The target is a DUF2190 domain-containing protein from Sphingomonadales, and the sequence used here may represent a single domain of it. The site is a largely hydrophobic surface of strands and adjoining loops, with a few basic side chains. The binder is a 122-residue nanobody, and both chains are numbered sequentially rather than by an antibody scheme. All structures and binding effects are predicted in silico, not measured.

Target sequence: MQKKPILTLSVAAAEALTKNRFVSHDGSQTGAGEKAFGVAPYDVAAGEAAPLDVIGTTLLELGGTVTVGMGLKADASGRAVDHGGAGSLNARALQAGAIGDVVEAILIP

Starting nanobody: QVQLQESGGGSVQPGGSLTLSCAASGYSDNLLMEGWFRQAPGKENEGVAAILIGTGYTTYADSVKGRFTISRDNAKDTVYLRMNSLKPEDTAIYYCASFTLDDEELRLDEYWGQGTQVTVSS

Predicted starting complex, target first:
């Protein structure tokens, strides 16, 4: 599985962060429909520095069925789901997948 | 087609100030980030400052934090780099760049200006 981050920025993790999920600017795991700052490439313990992919492509865990080109938002656990025209648009899918799959996506910070 | 035009470069003495401008045209949609990069003689191109369009978040290279400020006038599609307390080490060609998402091709595109020279010497 390949990704091409162009900009990576560090935040302090406000809570334990799960890899390949959306992370908000305050260092929390992004909640349902909320605006993400980036994506953590590996699990990060609370209080640790988290390197986030912010611009470019990244790897995202899916929380539902996704098709190529689909706009993505966060679910309650920070996984990528169909934006569906509501909530913050955080990424565009480059690969299709189902819940639990990890796909490449273009980030929209 | 996006076009970027830098201005504001020049020669100043150490401790001086300059403000660079980058006027943009041709944005159709999906601008993600604008930034300033620089290349000194014999060195690699390095990022200086960037602004994320969706959130307004700004970031800086450690070497310029506290001295440089990036800002954007959205009405004029113009990004600025205010440079204070300039040092000889800041001497470089400064480039404006933008990073966009092509929705139809699902492709990240980058556009660069031609560069403007900044020279800091006594």
């Amino acid at each position: 599985m390949q990704k091409k981050p162009i900009l990576t920025l560090s935040v302090a993790a406000a809570e334990a962060l799960t890899k390949n999920r959306f992370v908000s600017h305050d260092g929390s795991q992004t909640g349902a429909g909320e605006k993400a700052f980036g994506v953590a490439p590996y699990d990060v313990a609370a209080g640790e520095a988290a390197p986030l992919d912010v611009i470019g492509t990244t790897l995202l865990e899916l929380g539902g069925t996704v098709t190529v080109g689909m706009g993505l938002k966060a679910d309650a656990s920070g996984r990528a789901v169909d934006h569906g025209g509501a909530g913050s648009l955080n990424a565009r899918a480059l690969q299709a997948g189902a819940i639990g799959d990890v796909v490449e996506a273009i980030l929209i910070p | 087609q996006v076009q970027l035009q830098e201005s504001g470069g020049g020669s100043v003495q150490p401790g001086g100030s300059l403000t660079l401008s980058c006027a943009a045209s041709g944005y159709s949609d999906n601008l993600l980030m604008e930034g300033w990069f620089r290349q000194a003689p014999g060195k690699e191109n390095e990022g200086v400052a960037a602004i994320l369009i969706g959130t307004g978040y700004t970031t800086y290279a450690d070497s310029v934090k506290g001295r440089f400020t990036i800002s954007r006038d959205n009405a004029k599609d113009t990004v600025y780099l205010r440079m204070n307390s300039l040092k000889p080490e800041d001497t470089a060609i400064y480039y404006c760049a933008s990073f966009t998402l092509d929705d139809e091709e699902l492709r990240l595109d980058e556009y660069w200006g031609q560069g403007t020279q900044v020279t800091v010497s006594s």

Each variant is built on, and compared with, the best design so far, termed the template. Mutated residues always belong to the binder, and the residues they touch belong to the target.

The first variant, p.Thr55Ile/p.Leu101Phe/p.Leu108Phe, replaces a CDR2 threonine resting on Lys35 and two CDR3 leucines, which meet Ile106 and Ile108 (position 101) and Gly56 and Ile106 (position 108). Upon these mutations, the complex is predicted to form far less readily. No reliable pose emerges, although the two rings may be too bulky for CDR3.

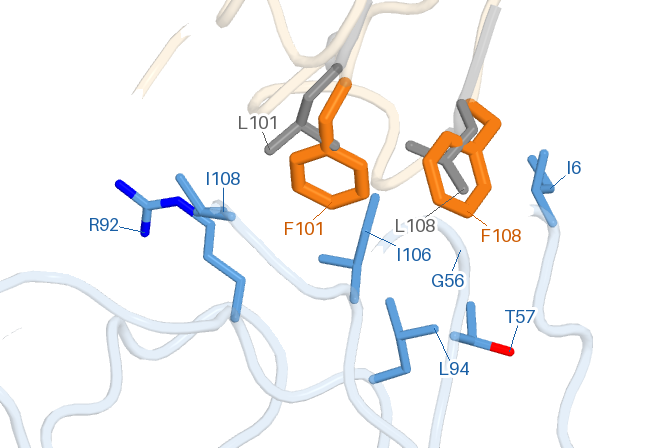
p.Leu108Phe and p.Leu101Phe near target Ile6, Gly56, Ile106 and Ile108, with old side chains gray, new ones orange and target residues blue. Here and below, any dashes link polar atoms that lie close in one sampled model; only those that persist from model to model count as bonds in the text.

In p.Leu52Phe/p.Leu101Phe, the same position 101 mutation accompanies replacement of a CDR2 leucine lying against Phe37, Val54, Ile55 and Pro109. Introducing the pair is expected to leave binding roughly intact. Phe52 additionally reaches Leu9 and Phe101 reaches Arg92, but binder Tyr57 and Thr59 lose Leu9, so gains and losses may cancel.

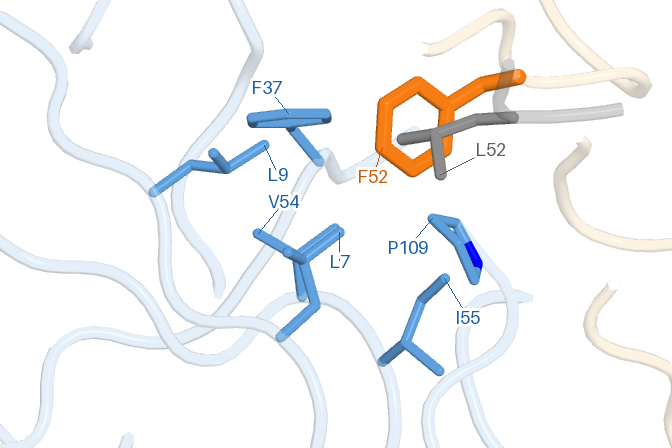
p.Leu52Phe among target Leu9, Phe37, Val54, Ile55 and Pro109.

Alone, p.Leu101Phe exchanges only the leucine touching Ile106 and Ile108. This variant is predicted to bind less avidly than the template. The ring trades Ile108 for Arg92, while binder Leu106 loses Arg92 and Leu94. Phenylalanine here seems to disturb its neighbour, a cost that Phe52 may have offset previously.

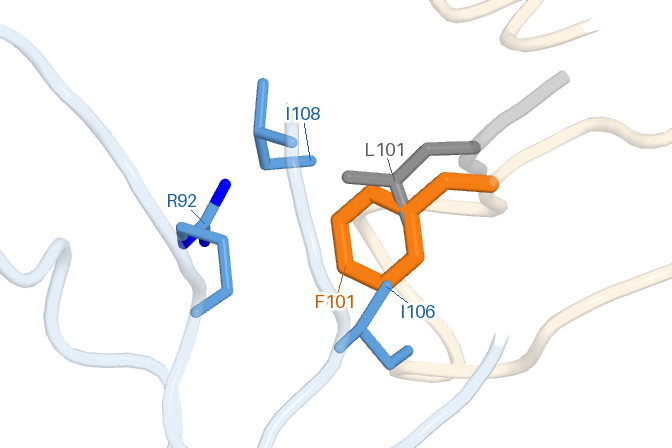
p.Leu101Phe beside target Arg92, Ile106 and Ile108.

The CDR3 pair p.Leu106Tyr/p.Arg107Ile alters a leucine seated on Gly69, Arg92 and Leu94 and an arginine that grazes Ile106. In the model, it appears severely detrimental to binding. The complex cannot be placed with confidence; tyrosine may fit poorly, or the lost charge may matter.

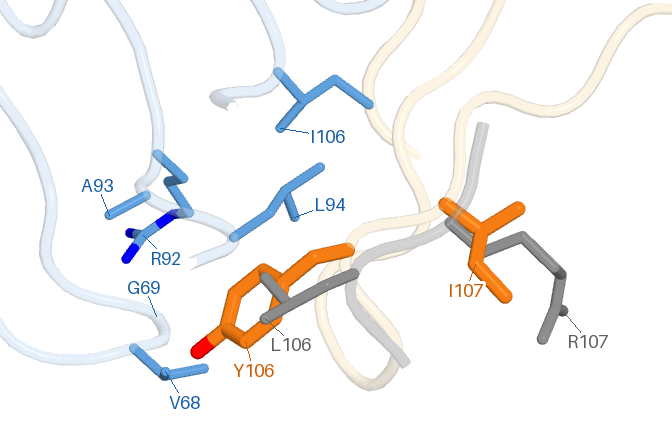
p.Leu106Tyr and p.Arg107Ile near target Gly69, Arg92, Leu94 and Ile106.

The binder is next changed by p.Gly54Arg, at a CDR2 glycine that only brushes Pro109. What follows for predicted binding is enhancement, and this variant becomes the template. Arg54 lies against Lys35 and Pro109 and hydrogen-bonds to the Pro109 backbone, while binder Met33 gains Leu7. These additions presumably outweigh repulsion from the similarly charged Lys35.

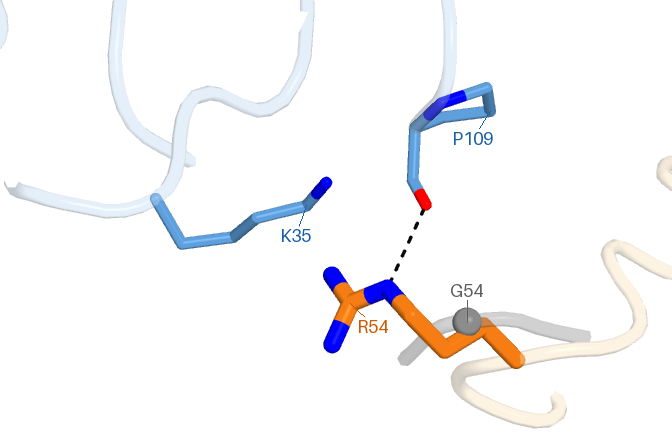
p.Gly54Arg beside target Lys35 and Pro109.

Three leucines change in p.Leu32Trp/p.Leu106Phe/p.Leu108Ile: the first, in CDR1, skims Ile55 and Leu107, the second sits on Gly69, Arg92 and Leu94, and the third meets Gly56. Introduced into the template, they produce a large predicted loss in binding. The pose is uncertain, and either new aromatic side chain could be crowding the interface.

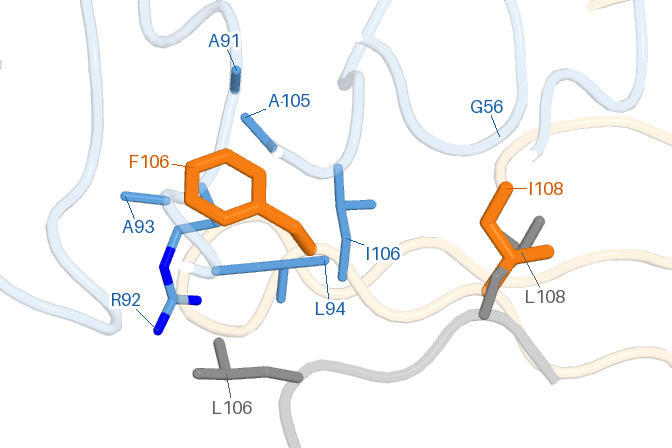
p.Leu106Phe and p.Leu108Ile, overlaid on the template's pose, near target Gly56, Arg92, Leu94 and Ile106.

With p.Arg54Thr/p.Leu106Met/p.Arg107Met, the binder gives up the arginine on Lys35 and Pro109, the leucine on Gly69, Arg92 and Leu94, and the arginine near Ile106. The modelled complex then forms much less readily. Thr54 scarcely reaches Pro109, Met106 loses Gly69, and Met107 remains peripheral. Weakened packing in both loops is a plausible cause.

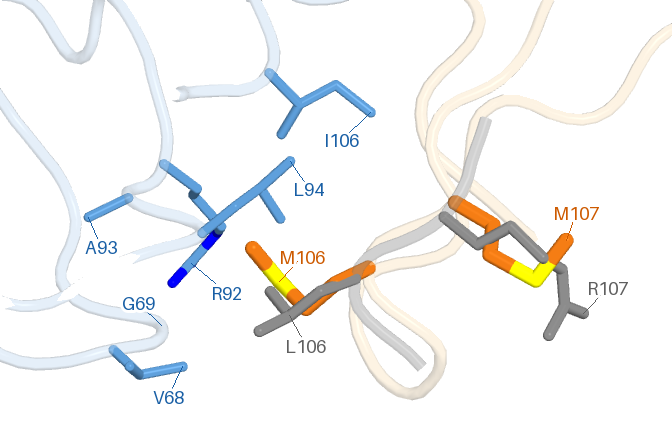
p.Leu106Met and p.Arg107Met near target Gly69, Arg92, Leu94 and Ile106.

The variant p.Arg54Leu/p.Asp103His/p.Arg107Tyr replaces the same arginines, together with the CDR3 aspartate that forms a salt bridge to Arg92. Introducing these mutations is predicted to lower binding sharply. No dependable pose results, but leucine cannot supply a side-chain hydrogen bond, and histidine lacks the negative charge that complements Arg92.

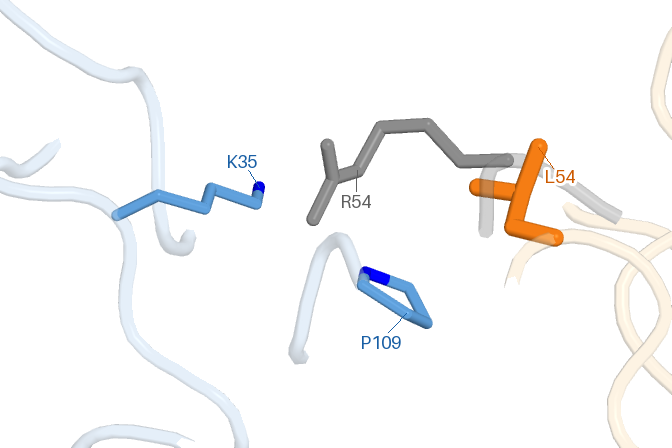
p.Arg54Leu beside target Lys35 and Pro109.

In p.Thr100Val/p.Asp103Glu, a CDR3 threonine with no stable target contact changes along with the aspartate paired with Arg92. This variant is predicted to bind more avidly than the template, which it replaces. Glu103 keeps the salt bridge and also lies along Arg92, which binder Leu106 releases. The longer acid may suit this arginine better, although Val100, still without steady contact, could contribute through loop conformation.

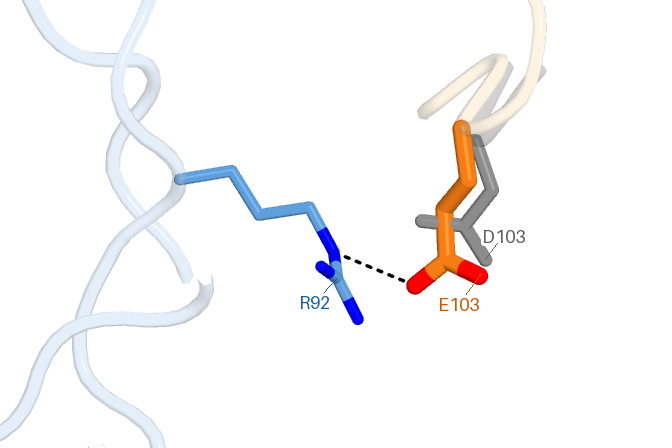
p.Asp103Glu beside target Arg92.

The pair p.Phe99His/p.Val100Thr replaces the CDR3 phenylalanine resting on Ile6 and reverts the non-contacting valine. It appears strongly detrimental to computed binding. His99 still meets Ile6, but binder Met33 loses Leu7, and contacts gained elsewhere seemingly do not compensate. A polar ring may suit this hydrophobic spot poorly, or the reversion may be costly.

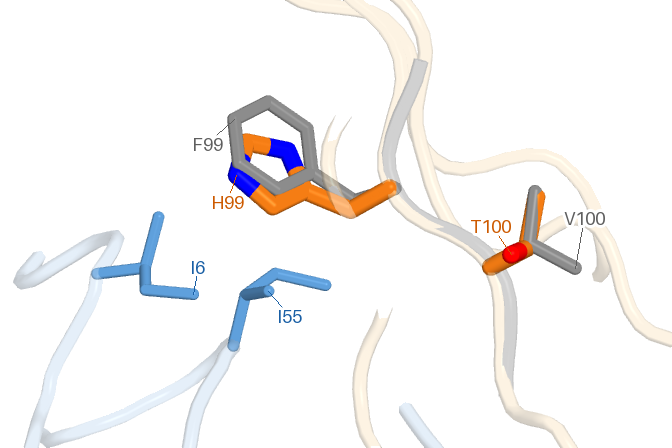
p.Phe99His and p.Val100Thr with target Ile6 and Ile55.

The binder is then changed by p.Asn30Asp/p.Leu31Ile/p.Val100Thr, at CDR1 and CDR3 positions that lack steady target contact. The predicted consequence is impairment. The new residues also stay clear of the target, yet binder Arg54 loses Lys35 and Pro109, which suggests an indirect effect on loop shape.

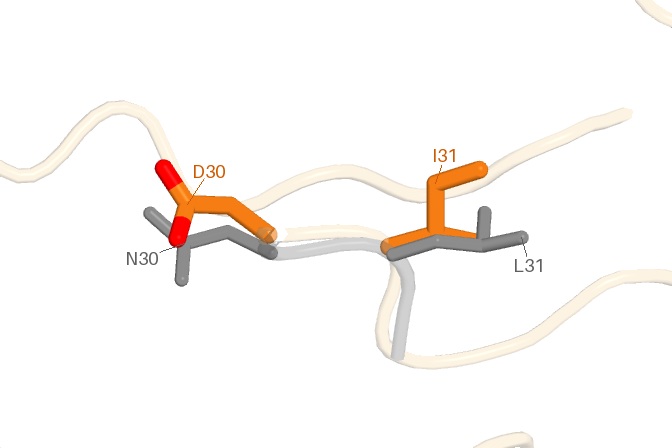
p.Asn30Asp and p.Leu31Ile, with no target residue close enough to be drawn.

Within CDR2, p.Arg54Asp/p.Tyr57Phe replaces the arginine on Lys35 and Pro109 and the tyrosine on Leu9, His25 and Phe37. Introduced into the template, the pair produces a loss in predicted binding. Phe57 retains the tyrosine's partners, whereas Asp54 hardly touches Lys35 or Pro109. Reach may therefore matter more at position 54 than complementary charge.

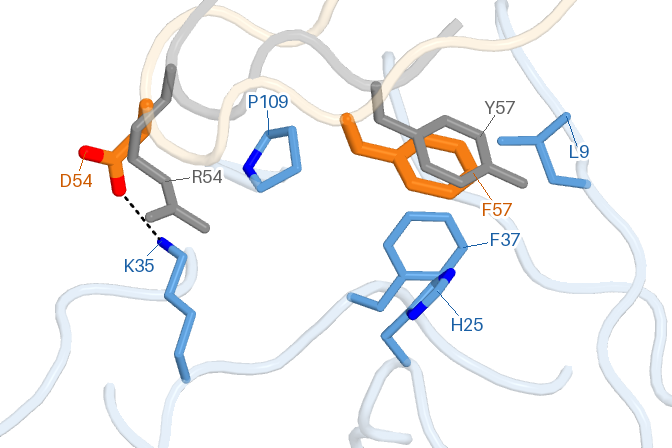
p.Tyr57Phe and p.Arg54Asp with target Leu9, His25, Lys35, Phe37 and Pro109.

In p.Tyr57Ser/p.Arg107Val, that tyrosine changes along with the arginine skirting Ile106. Upon these mutations, the complex is expected to form far less readily. Ser57 loses Leu9 and Phe37 and only grazes His25, while Val107 stays marginal. Removing the ring probably leaves a hydrophobic patch uncovered.

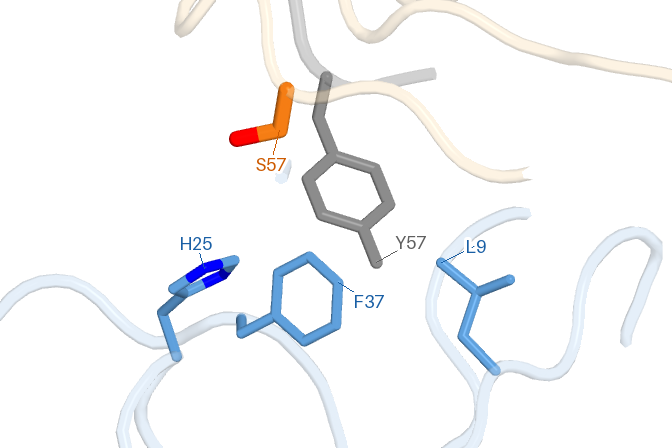
p.Tyr57Ser with target Leu9, His25 and Phe37.

The combination p.Arg54Asp/p.Tyr57Trp/p.Leu108Arg alters the CDR2 contacts with Lys35 and Pro109 and with Leu9, His25 and Phe37, plus a leucine now loosely touching Ile6, Ile55, Gly56 and Ile106. Introducing it is predicted to lower binding greatly. The pose is unresolved, but placing a charge among isoleucines is likely to be unfavorable.

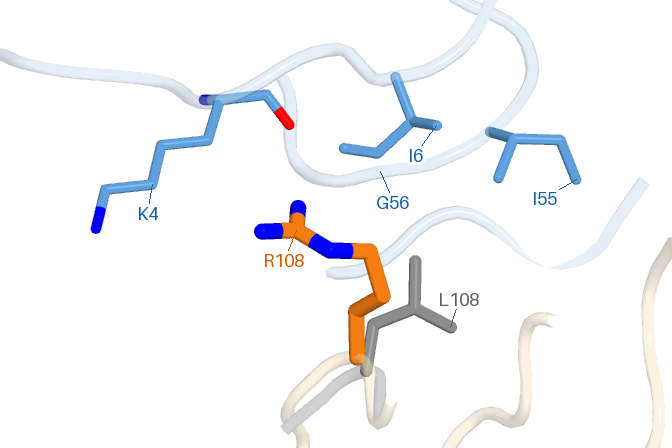
p.Leu108Arg, overlaid on the template's pose, near target Lys4, Ile6, Ile55 and Gly56.

Two side chains grow in p.Thr59Phe/p.Phe99Trp: a CDR2 threonine on Leu9 and the phenylalanine on Ile6. The variant is expected to bind less avidly than the template. Both positions keep their partners, with Phe59 adding Phe37 and Trp99 adding Ile55, so the contacts do not explain the result.

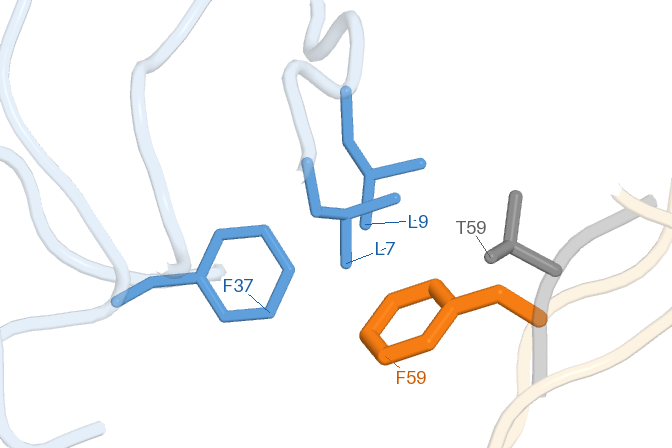
p.Thr59Phe with target Leu7, Leu9 and Phe37.

The pair p.Leu106Asp/p.Leu108Thr exchanges the leucine on Gly69 and the one loosely held near Ile6 and Ile106. It appears highly detrimental to modelled binding. No trustworthy pose is obtained, and polar side chains probably pay for shedding water against this mostly nonpolar surface.

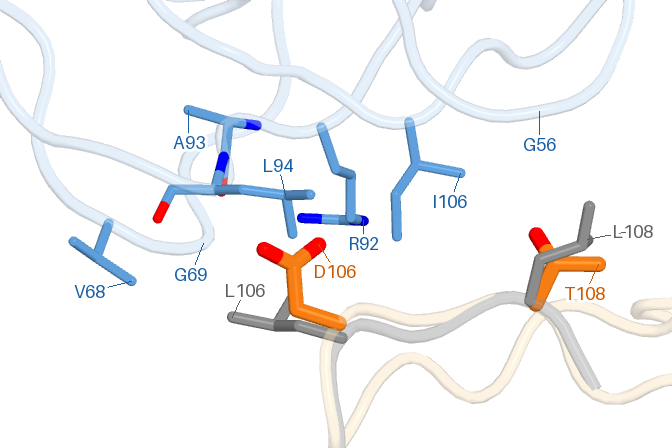
p.Leu106Asp and p.Leu108Thr, overlaid on the template's pose, near target Gly56, Gly69, Leu94 and Ile106.

The binder is changed by p.Tyr57Asn alone, at the tyrosine covering Leu9, His25 and Phe37. What follows for predicted binding is severe impairment. Asn57 merely brushes Phe37, and binder Arg54 shifts from Lys35 and Pro109 to Ile108. This single mutation suggests that the ring both covers its patch and steadies CDR2.

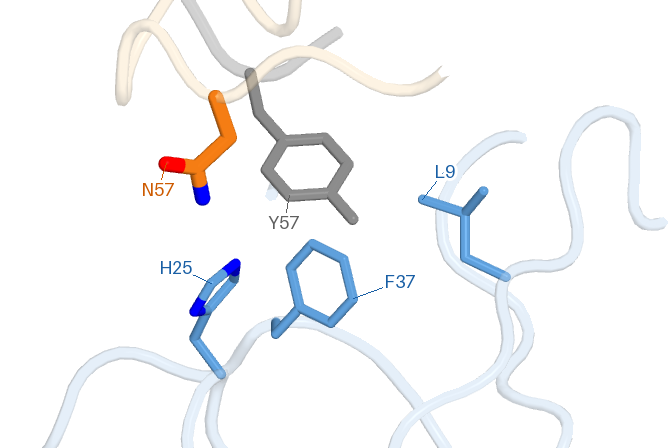
p.Tyr57Asn with target Leu9, His25 and Phe37.

In p.Thr55Ile/p.Arg107Lys/p.Leu108Ile, the threonine has by now no stable contact, the arginine grazes Ile106, and the leucine lightly touches Ile6, Ile55, Gly56 and Ile106. Introduced into the template, these mutations produce a predicted gain in binding and are carried forward. Binder Ile55 settles on Phe37, and binder Ile108 fits against Ile6, Gly56 and Ile106. Lys107 remains peripheral, while binder Arg54 exchanges its packing on Lys35 and Pro109 for target Ile108. Closer hydrophobic packing is the likely reason, though no mutation is isolated. Both isoleucines occurred in earlier unfavorable variants, where their companions may have been responsible.

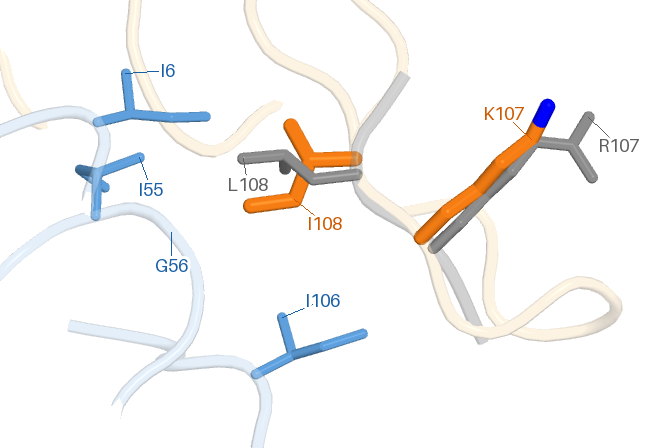
p.Leu108Ile and p.Arg107Lys with target Ile6, Ile55, Gly56 and Ile106.

The variant p.Leu32Ile/p.Tyr57Trp/p.Leu106Arg replaces a leucine skimming Ile55, Leu107 and Ile108, the tyrosine on Leu9, His25 and Phe37, and the leucine on Gly69 and Leu94. Upon these mutations, the computed complex forms much less readily. Its pose is uncertain; tryptophan may be too large, and Arg106 would bring positive charge close to target Arg92.

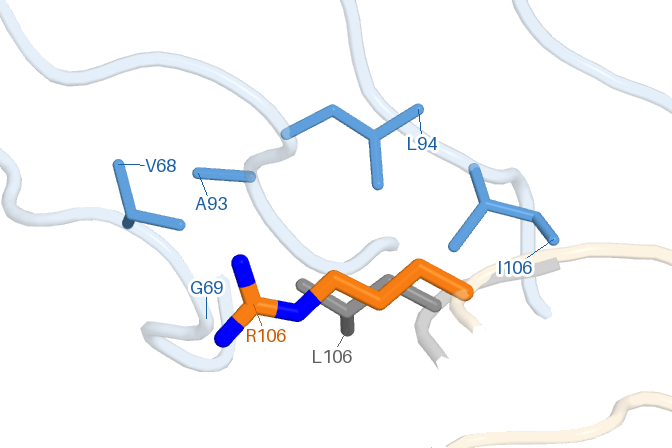
p.Leu106Arg near target Val68, Gly69, Leu94 and Ile106.

The best design overall is thus p.Gly54Arg/p.Thr55Ile/p.Thr100Val/p.Asp103Glu/p.Arg107Lys/p.Leu108Ile, which has a confidently modelled interface and is predicted to bind far better than the starting nanobody.

Final nanobody: QVQLQESGGGSVQPGGSLTLSCAASGYSDNLLMEGWFRQAPGKENEGVAAILIRIGYTTYADSVKGRFTISRDNAKDTVYLRMNSLKPEDTAIYYCASFVLDEEELKIDEYWGQGTQVTVSS

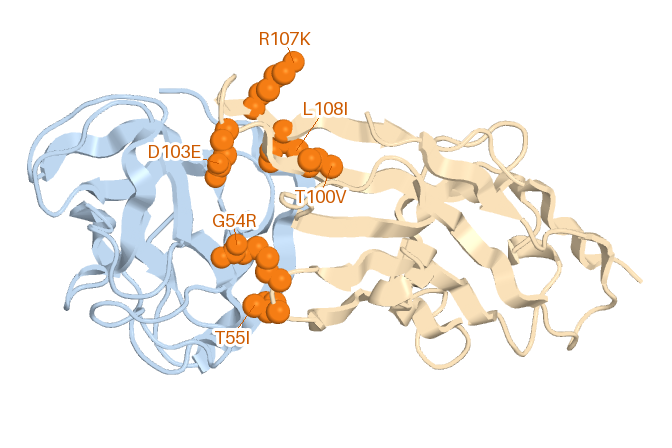
The final complex, with the target pale blue, the binder pale orange and side chains that differ from the start as orange spheres.

For this target, the predictions favor closely fitted hydrophobic side chains with a few long, charged ones. In CDR2, they favor a six-membered aromatic ring at 57 over target Leu9, His25 and Phe37, with Leu52 and Ile55 also on Phe37, Thr59 on Leu9, and a far-reaching arginine at 54. Binder Met33, in CDR1, covers target Leu7 and Ile55. In CDR3, they favor phenylalanine at 99 on target Ile6, glutamate at 103 against Arg92, and aliphatic residues at 101 (on Ile106 and Ile108), 106 (on Gly69 and Leu94) and 108 (on Ile6, Gly56 and Ile106). Binder Val100 and a basic residue at 107 accompany the best results despite little direct contact.

The predictions disfavor small polar residues at 57 and phenylalanine alone at 101. On the weaker evidence of combined mutations, they also disfavor shorter side chains at 54, tryptophan at 57, loss of the acid at 103, and aromatic or charged residues at 106 and 108. Additional contacts alone do not ensure better predicted binding.